Student: The target is a DUF6932 family protein from Geodermatophilaceae: MVLDEPPRDVGEWQQAAAALREVVPVCAAWLGGSFLSETLEPNDIDCVWVVDEGLLNTARADPETRRYLSLFANGLIRQDDMRVDCSILPWRPRPGIEMEDARDQEYAMWRGYWDDFWQRVRNGPKGAPRTTADALPRRGYVEVVLDGFPE

The starting minibinder is: ERKYGYTPEEARELVRETYAFVMSRERPSDHQEFNALGALYDYGSYLPLEESKEIIRSFAKKFQSDYTPFMLRFLLEHMPGKEGYEDLYRELLQ

Tutor: All the structures and binding effects here come from computational prediction, not laboratory measurement.

Student: How does the binder mutation Q64Y rate for affinity: positive, negative or null?

Tutor: Negative, the prediction says. The binder's Q64, in a loop, rests against target P129, while tyrosine finds no stable partner. The ring may suit this spot poorly. The starting design remains our reference.

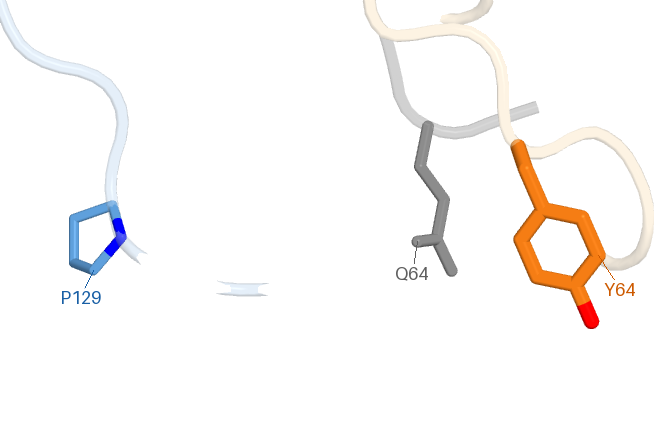
Q64Y near target P129, with the old side chain gray, the new one orange and target residues blue. Throughout, dashed lines are the polar contacts of just the one model drawn; the text follows the consensus of the predictions, so the two can differ.

Student: Does Y67N enhance binding?

Tutor: No, predicted binding is about the same, so it is not kept. Y67 in binder helix 4 lies against target F117. Asparagine touches both F117 and target Y113, and binder F70 also reaches F117, perhaps making up for the missing ring.

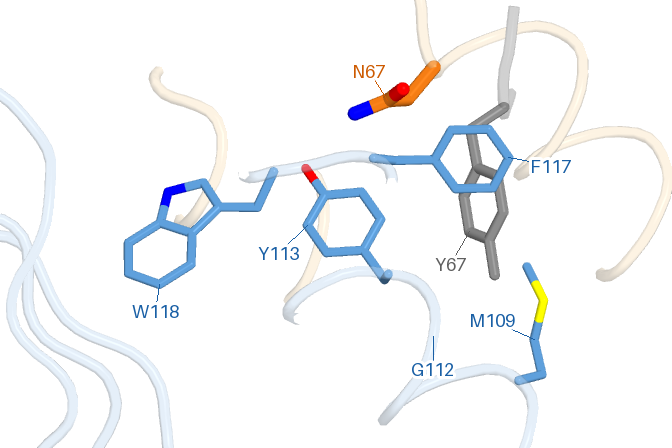
Y67N with target Y113, F117 and W118.

Student: Does G38K loosen the binder's hold?

Tutor: No, the modelled hold becomes much firmer. Glycine in binder helix 2 makes no lasting contact, whereas lysine lies against target W110, and binder Y41 gains a hydrogen bond to target E106. Lysine's long chain plausibly covers the tryptophan ring, and replacing glycine may steady the helix. This variant becomes the reference.

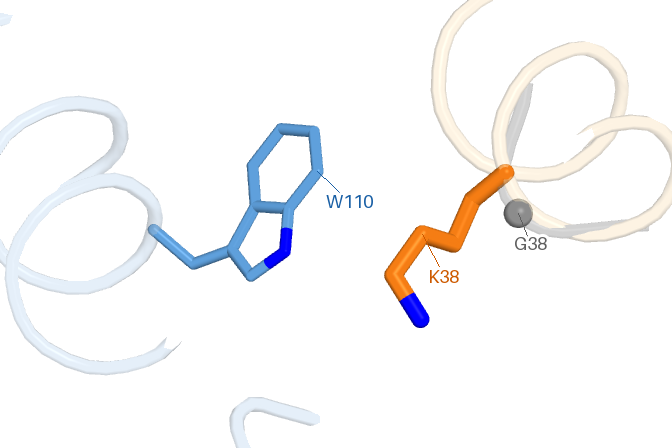
G38K beside target W110.

Student: How do F34Y and Y43R rate together?

Tutor: Positive in the prediction, and both are carried forward. At binder position 34, in helix 2, tyrosine keeps phenylalanine's contacts with target W110, Y113 and W114, adds S87, and hydrogen-bonds to the I88 backbone. Binder Y43 has no regular partner, and arginine there sits near the like charge of target R60. The new hydroxyl seems the likelier benefit, but the pair does not separate them.

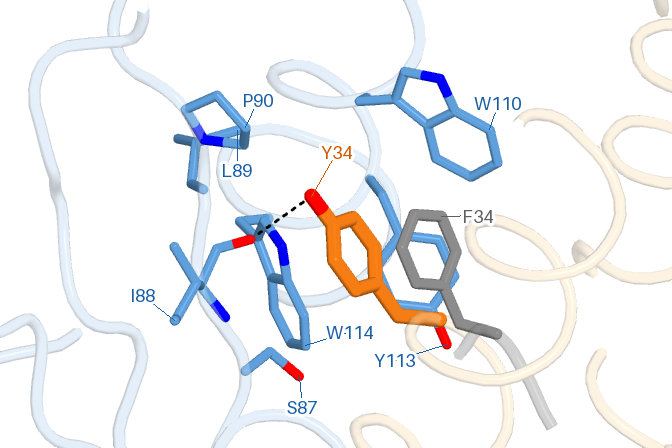
F34Y with target S87, I88, W110, Y113 and W114.

Student: Does Y67R strengthen binding?

Tutor: No, computed binding hardly changes, and the reference stays. Arginine gives up tyrosine's hydrogen bond to the target F117 backbone but still touches that residue, along with Y113. It forms a salt bridge with target D116 while approaching positive R120, so gains and costs may cancel.

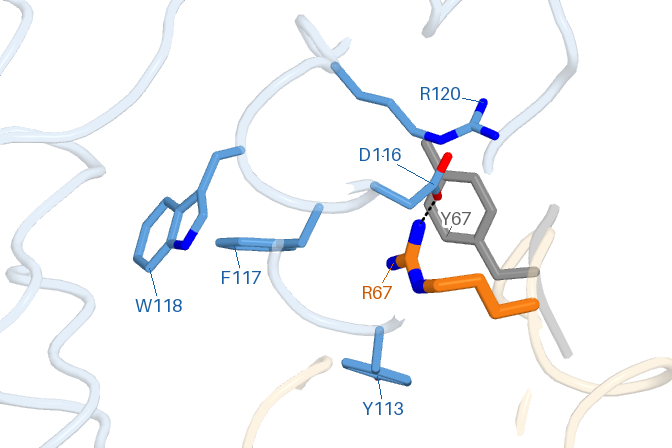
Y67R with target Y113, D116, F117 and R120.

Student: Do D30H and F70M weaken the hold?

Tutor: Yes, the predicted hold is reduced. In binder helix 2, histidine keeps D30's backbone hydrogen bond to target Y113 but trades packing on Y113 and W118 for F117. In helix 4, F70 covers target M109 and F117, whereas methionine only grazes M109 and Y113. Either loss could matter.

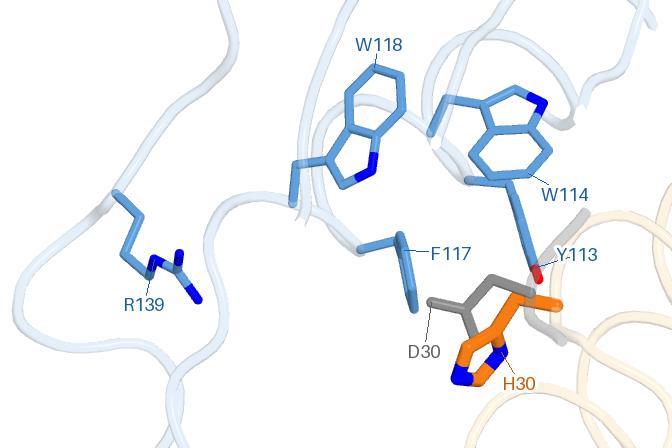
D30H with target Y113, F117 and W118.

Student: What is the verdict on D30H with S45G?

Tutor: Strongly negative, as modelled. The binder shifts, its H30 scarcely reaches target W110 and Y113, and its H31 loses hydrogen bonds to target D46, D85 and S87. Neither residue at binder position 45 makes steady contact, though glycine could loosen helix 2.

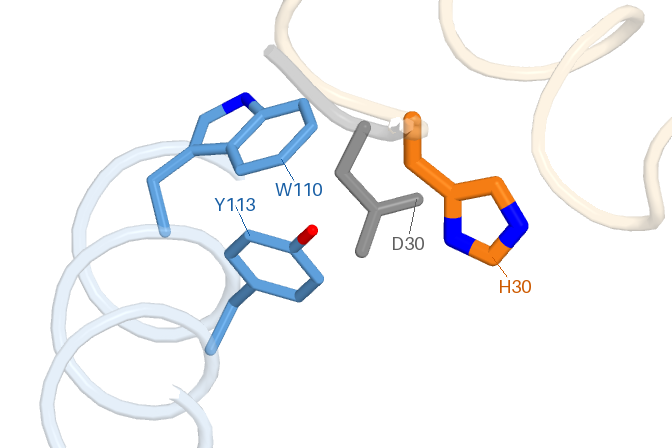
D30H near target W110 and Y113, with the old binder laid onto the new pose.

Student: Do R43L and M71F improve binding?

Tutor: No, binding is predicted to stay about level, so neither is kept. Leucine removes the binder's positive charge near target R60 and finds no partner. In helix 4, phenylalanine keeps M71's contacts with target M109, Y113 and F117 but loses W110. That hydrophobic patch seems to accept either side chain, unless the mutations offset each other.

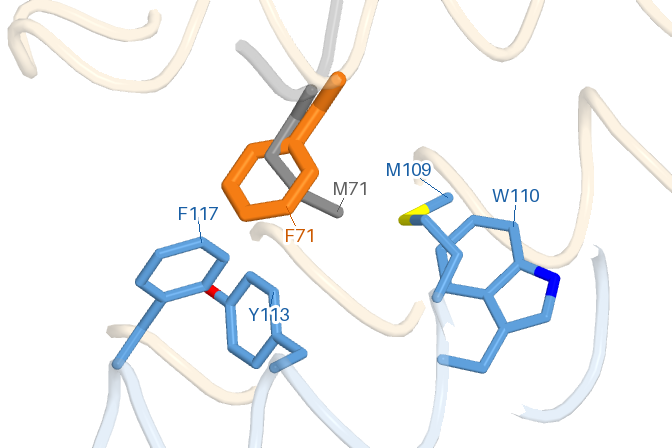
M71F with target M109, W110, Y113 and F117.

Student: Is the hold reduced by R27K with S45G?

Tutor: Yes, sharply in the prediction, which no longer places the binder reliably. Neither its loop residue R27 nor S45 has a steady target contact in the reference, so contacts do not explain this. S45G appears in another very poor variant, which hints at helix destabilization without isolating it.

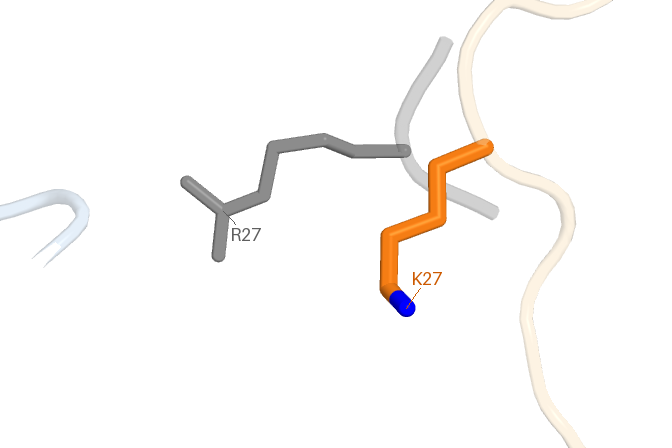
R27K, with no target residue close enough to draw.

Student: How does D30H rate alone?

Tutor: Negative, by the prediction. Histidine moves onto target F117, losing the packing on Y113 and W118 and the backbone hydrogen bond to Y113. Binder E33, Y34 and L37 lose contacts too, suggesting that the bulkier ring unsettles helix 2. The drop is smaller than with S45G added, which further implicates that glycine.

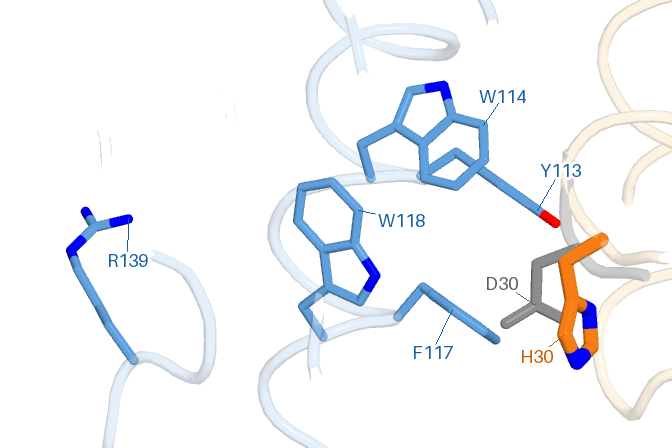
D30H among target Y113, W114, F117 and W118.

Student: Does E17L enhance binding?

Tutor: No, it reduces predicted binding. E17 in binder helix 1 forms a salt bridge with target R67, while leucine merely brushes target L76. Such slight hydrophobic contact apparently cannot replace the charge pair.

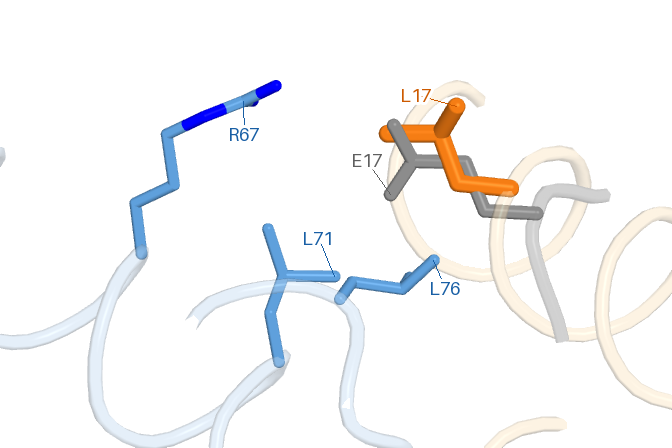
E17L with target R67, L71 and L76.

Student: Do T18V and M71F loosen the hold?

Tutor: Yes, the computed hold is far weaker, with no dependable binding arrangement. Binder T18, in helix 1, only skims target N74, and valine removes its hydroxyl. M71F alters the residue covering target M109, W110, Y113 and F117, but was tolerated alongside R43L. Suspicion falls on T18V or the combination, though the contacts offer little explanation.

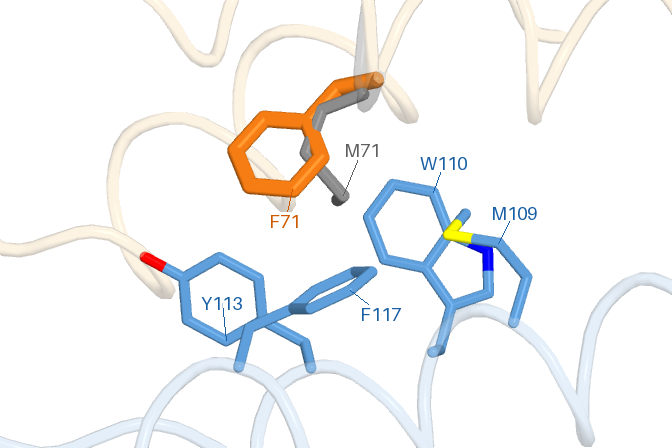
M71F with target M109, W110, Y113 and F117, the variant laid onto the earlier design's pose.

Student: Where do E10I and R43A fall for affinity?

Tutor: On the negative side, as predicted. Isoleucine in binder helix 1 still touches target R66 but cannot form E10's salt bridge. Alanine removes the like charge near target R60, and binder Y6 loses contact with target S70. The missing salt bridge is a plausible cause, though not an isolated one.

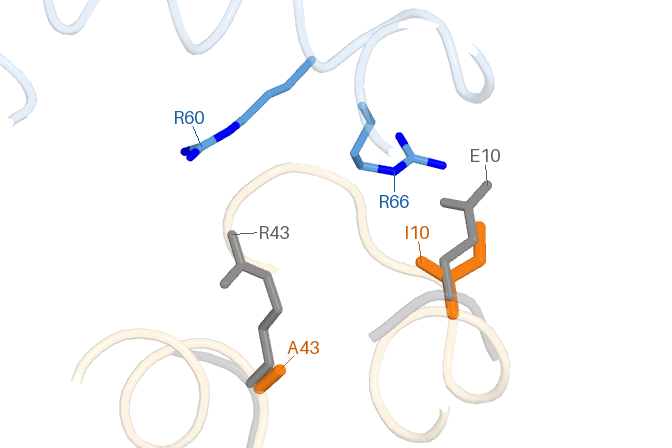
E10I and R43A with target R60 and R66.

Student: Does Y67N improve binding in the current reference?

Tutor: No, predicted binding falls steeply. Asparagine touches only target Y113, losing tyrosine's packing and backbone hydrogen bond with F117, and binder H31 loses its bond to target D46. In the starting design, where this mutation was neutral, asparagine retained F117, as does arginine in Y67R. Keeping that contact may be what counts.

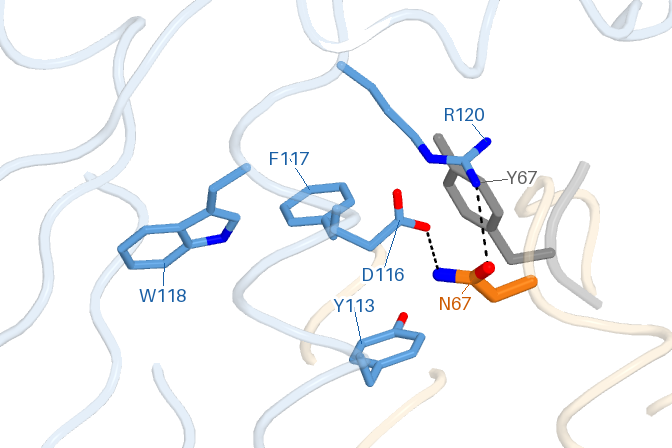
Y67N with target Y113, F117 and W118.

Student: Do Y34F and F74V weaken the hold?

Tutor: Yes, greatly, and the prediction yields no trustworthy placement. Y34F removes the binder hydroxyl that can bond to the target I88 backbone, while F74V shrinks a helix 4 residue lying on target E106 and M109. Earlier designs dock with F34, so reverting that residue probably is not the whole story.

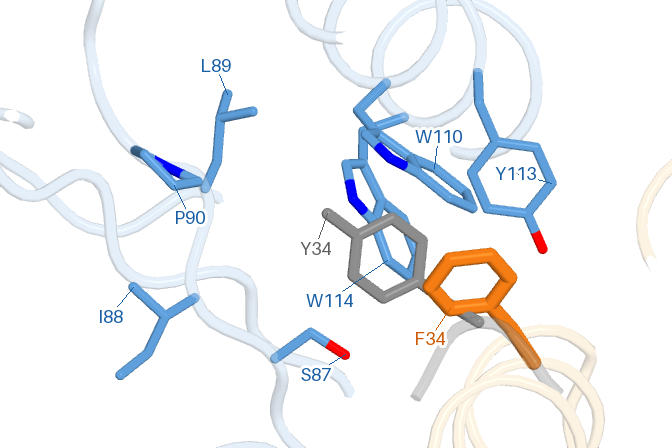
Y34F with target S87, I88, W110 and W114.

Student: How would you rate E13D with L37I?

Tutor: Null for predicted affinity, so the reference stays. Neither acid at position 13 in binder helix 1 has a steady partner. In helix 2, isoleucine rests on target W110 as leucine does, so the essential hydrophobic contact seems preserved.

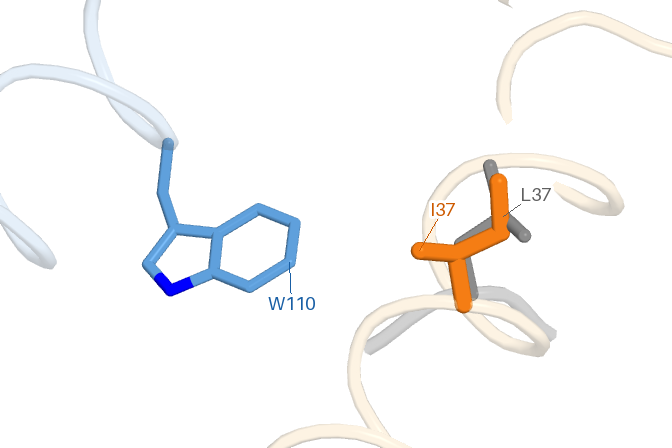
L37I beside target W110.

Student: Do Y6D and Y41W enhance binding?

Tutor: No, modelled binding is essentially unaltered, and neither is kept. In the binder's opening loop, aspartate exchanges Y6's packing on target R66 and S70 for a salt bridge with R66. In helix 2, tryptophan matches Y41, touching target E106 and W110 and hydrogen-bonding to E106. Both rings offer a flat face and a hydrogen-bond donor.

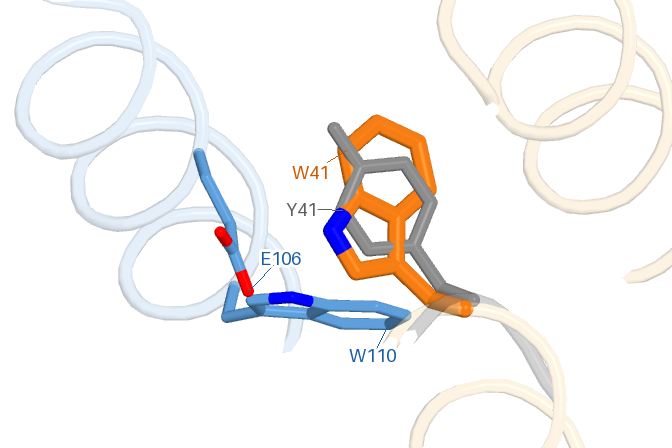
Y41W with target E106 and W110.

Student: Do H31L and Y41R reduce the hold?

Tutor: Yes, drastically in the prediction, with no reliable docking. Binder H31 nestles against target W114 and the strands, hydrogen-bonding to D46, S87 and the backbones of C47, D85 and S87. Leucine's side chain cannot make such bonds, and arginine removes the binder's ring beside target E106 and W110. Losing histidine looks especially costly, but the pair cannot prove it.

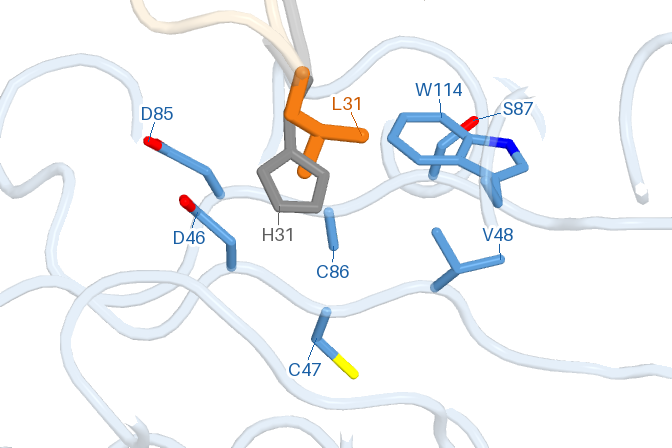
H31L with target D46, C47, D85, S87 and W114.

Student: Which design is best overall?

Tutor: The one carrying G38K, F34Y and Y43R, predicted to bind far better than the start, with a confidently modelled interface: ERKYGYTPEEARELVRETYAFVMSRERPSDHQEYNALKALYDRGSYLPLEESKEIIRSFAKKFQSDYTPFMLRFLLEHMPGKEGYEDLYRELLQ

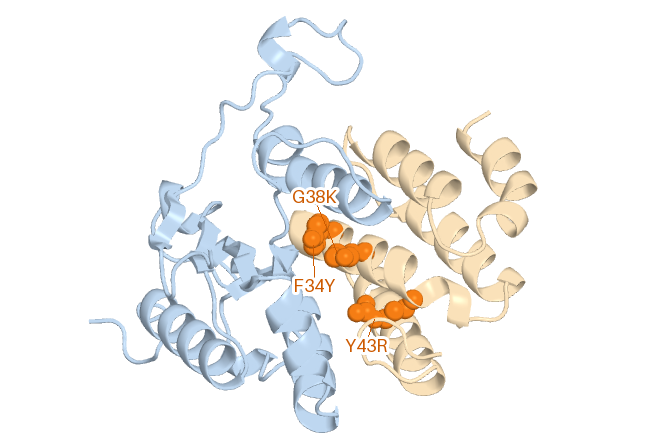
The whole final complex, with the target pale blue, the binder pale orange and side chains that differ from the start as orange spheres.

Student: What does this target want from a binder?

Tutor: The predictions favor a helix 2 that combines hydrogen bonds with packing. Binder H31 and N35 meet the target's strands around S87, Y34 bridges the I88 backbone and the aromatic residues, and compact D30 fits beside Y113. Target W110 is covered by leucine or isoleucine at binder position 37, tyrosine or tryptophan at 41, and lysine at 38, the clearest single gain.

On helix 4, they favor large hydrophobic side chains at 70, 71 and 74 around target M109, and a residue at 67 that reaches F117. On helix 1, they favor acids at 10 and 17 facing target R66 and R67.

They argue against making those acids hydrophobic, putting histidine at 30 or tyrosine at 64, and placing glycine in helix 2. Caution about replacing H31 or shrinking F70 and F74 rests on paired mutations. A mutation that is neutral in one design may also be costly in another.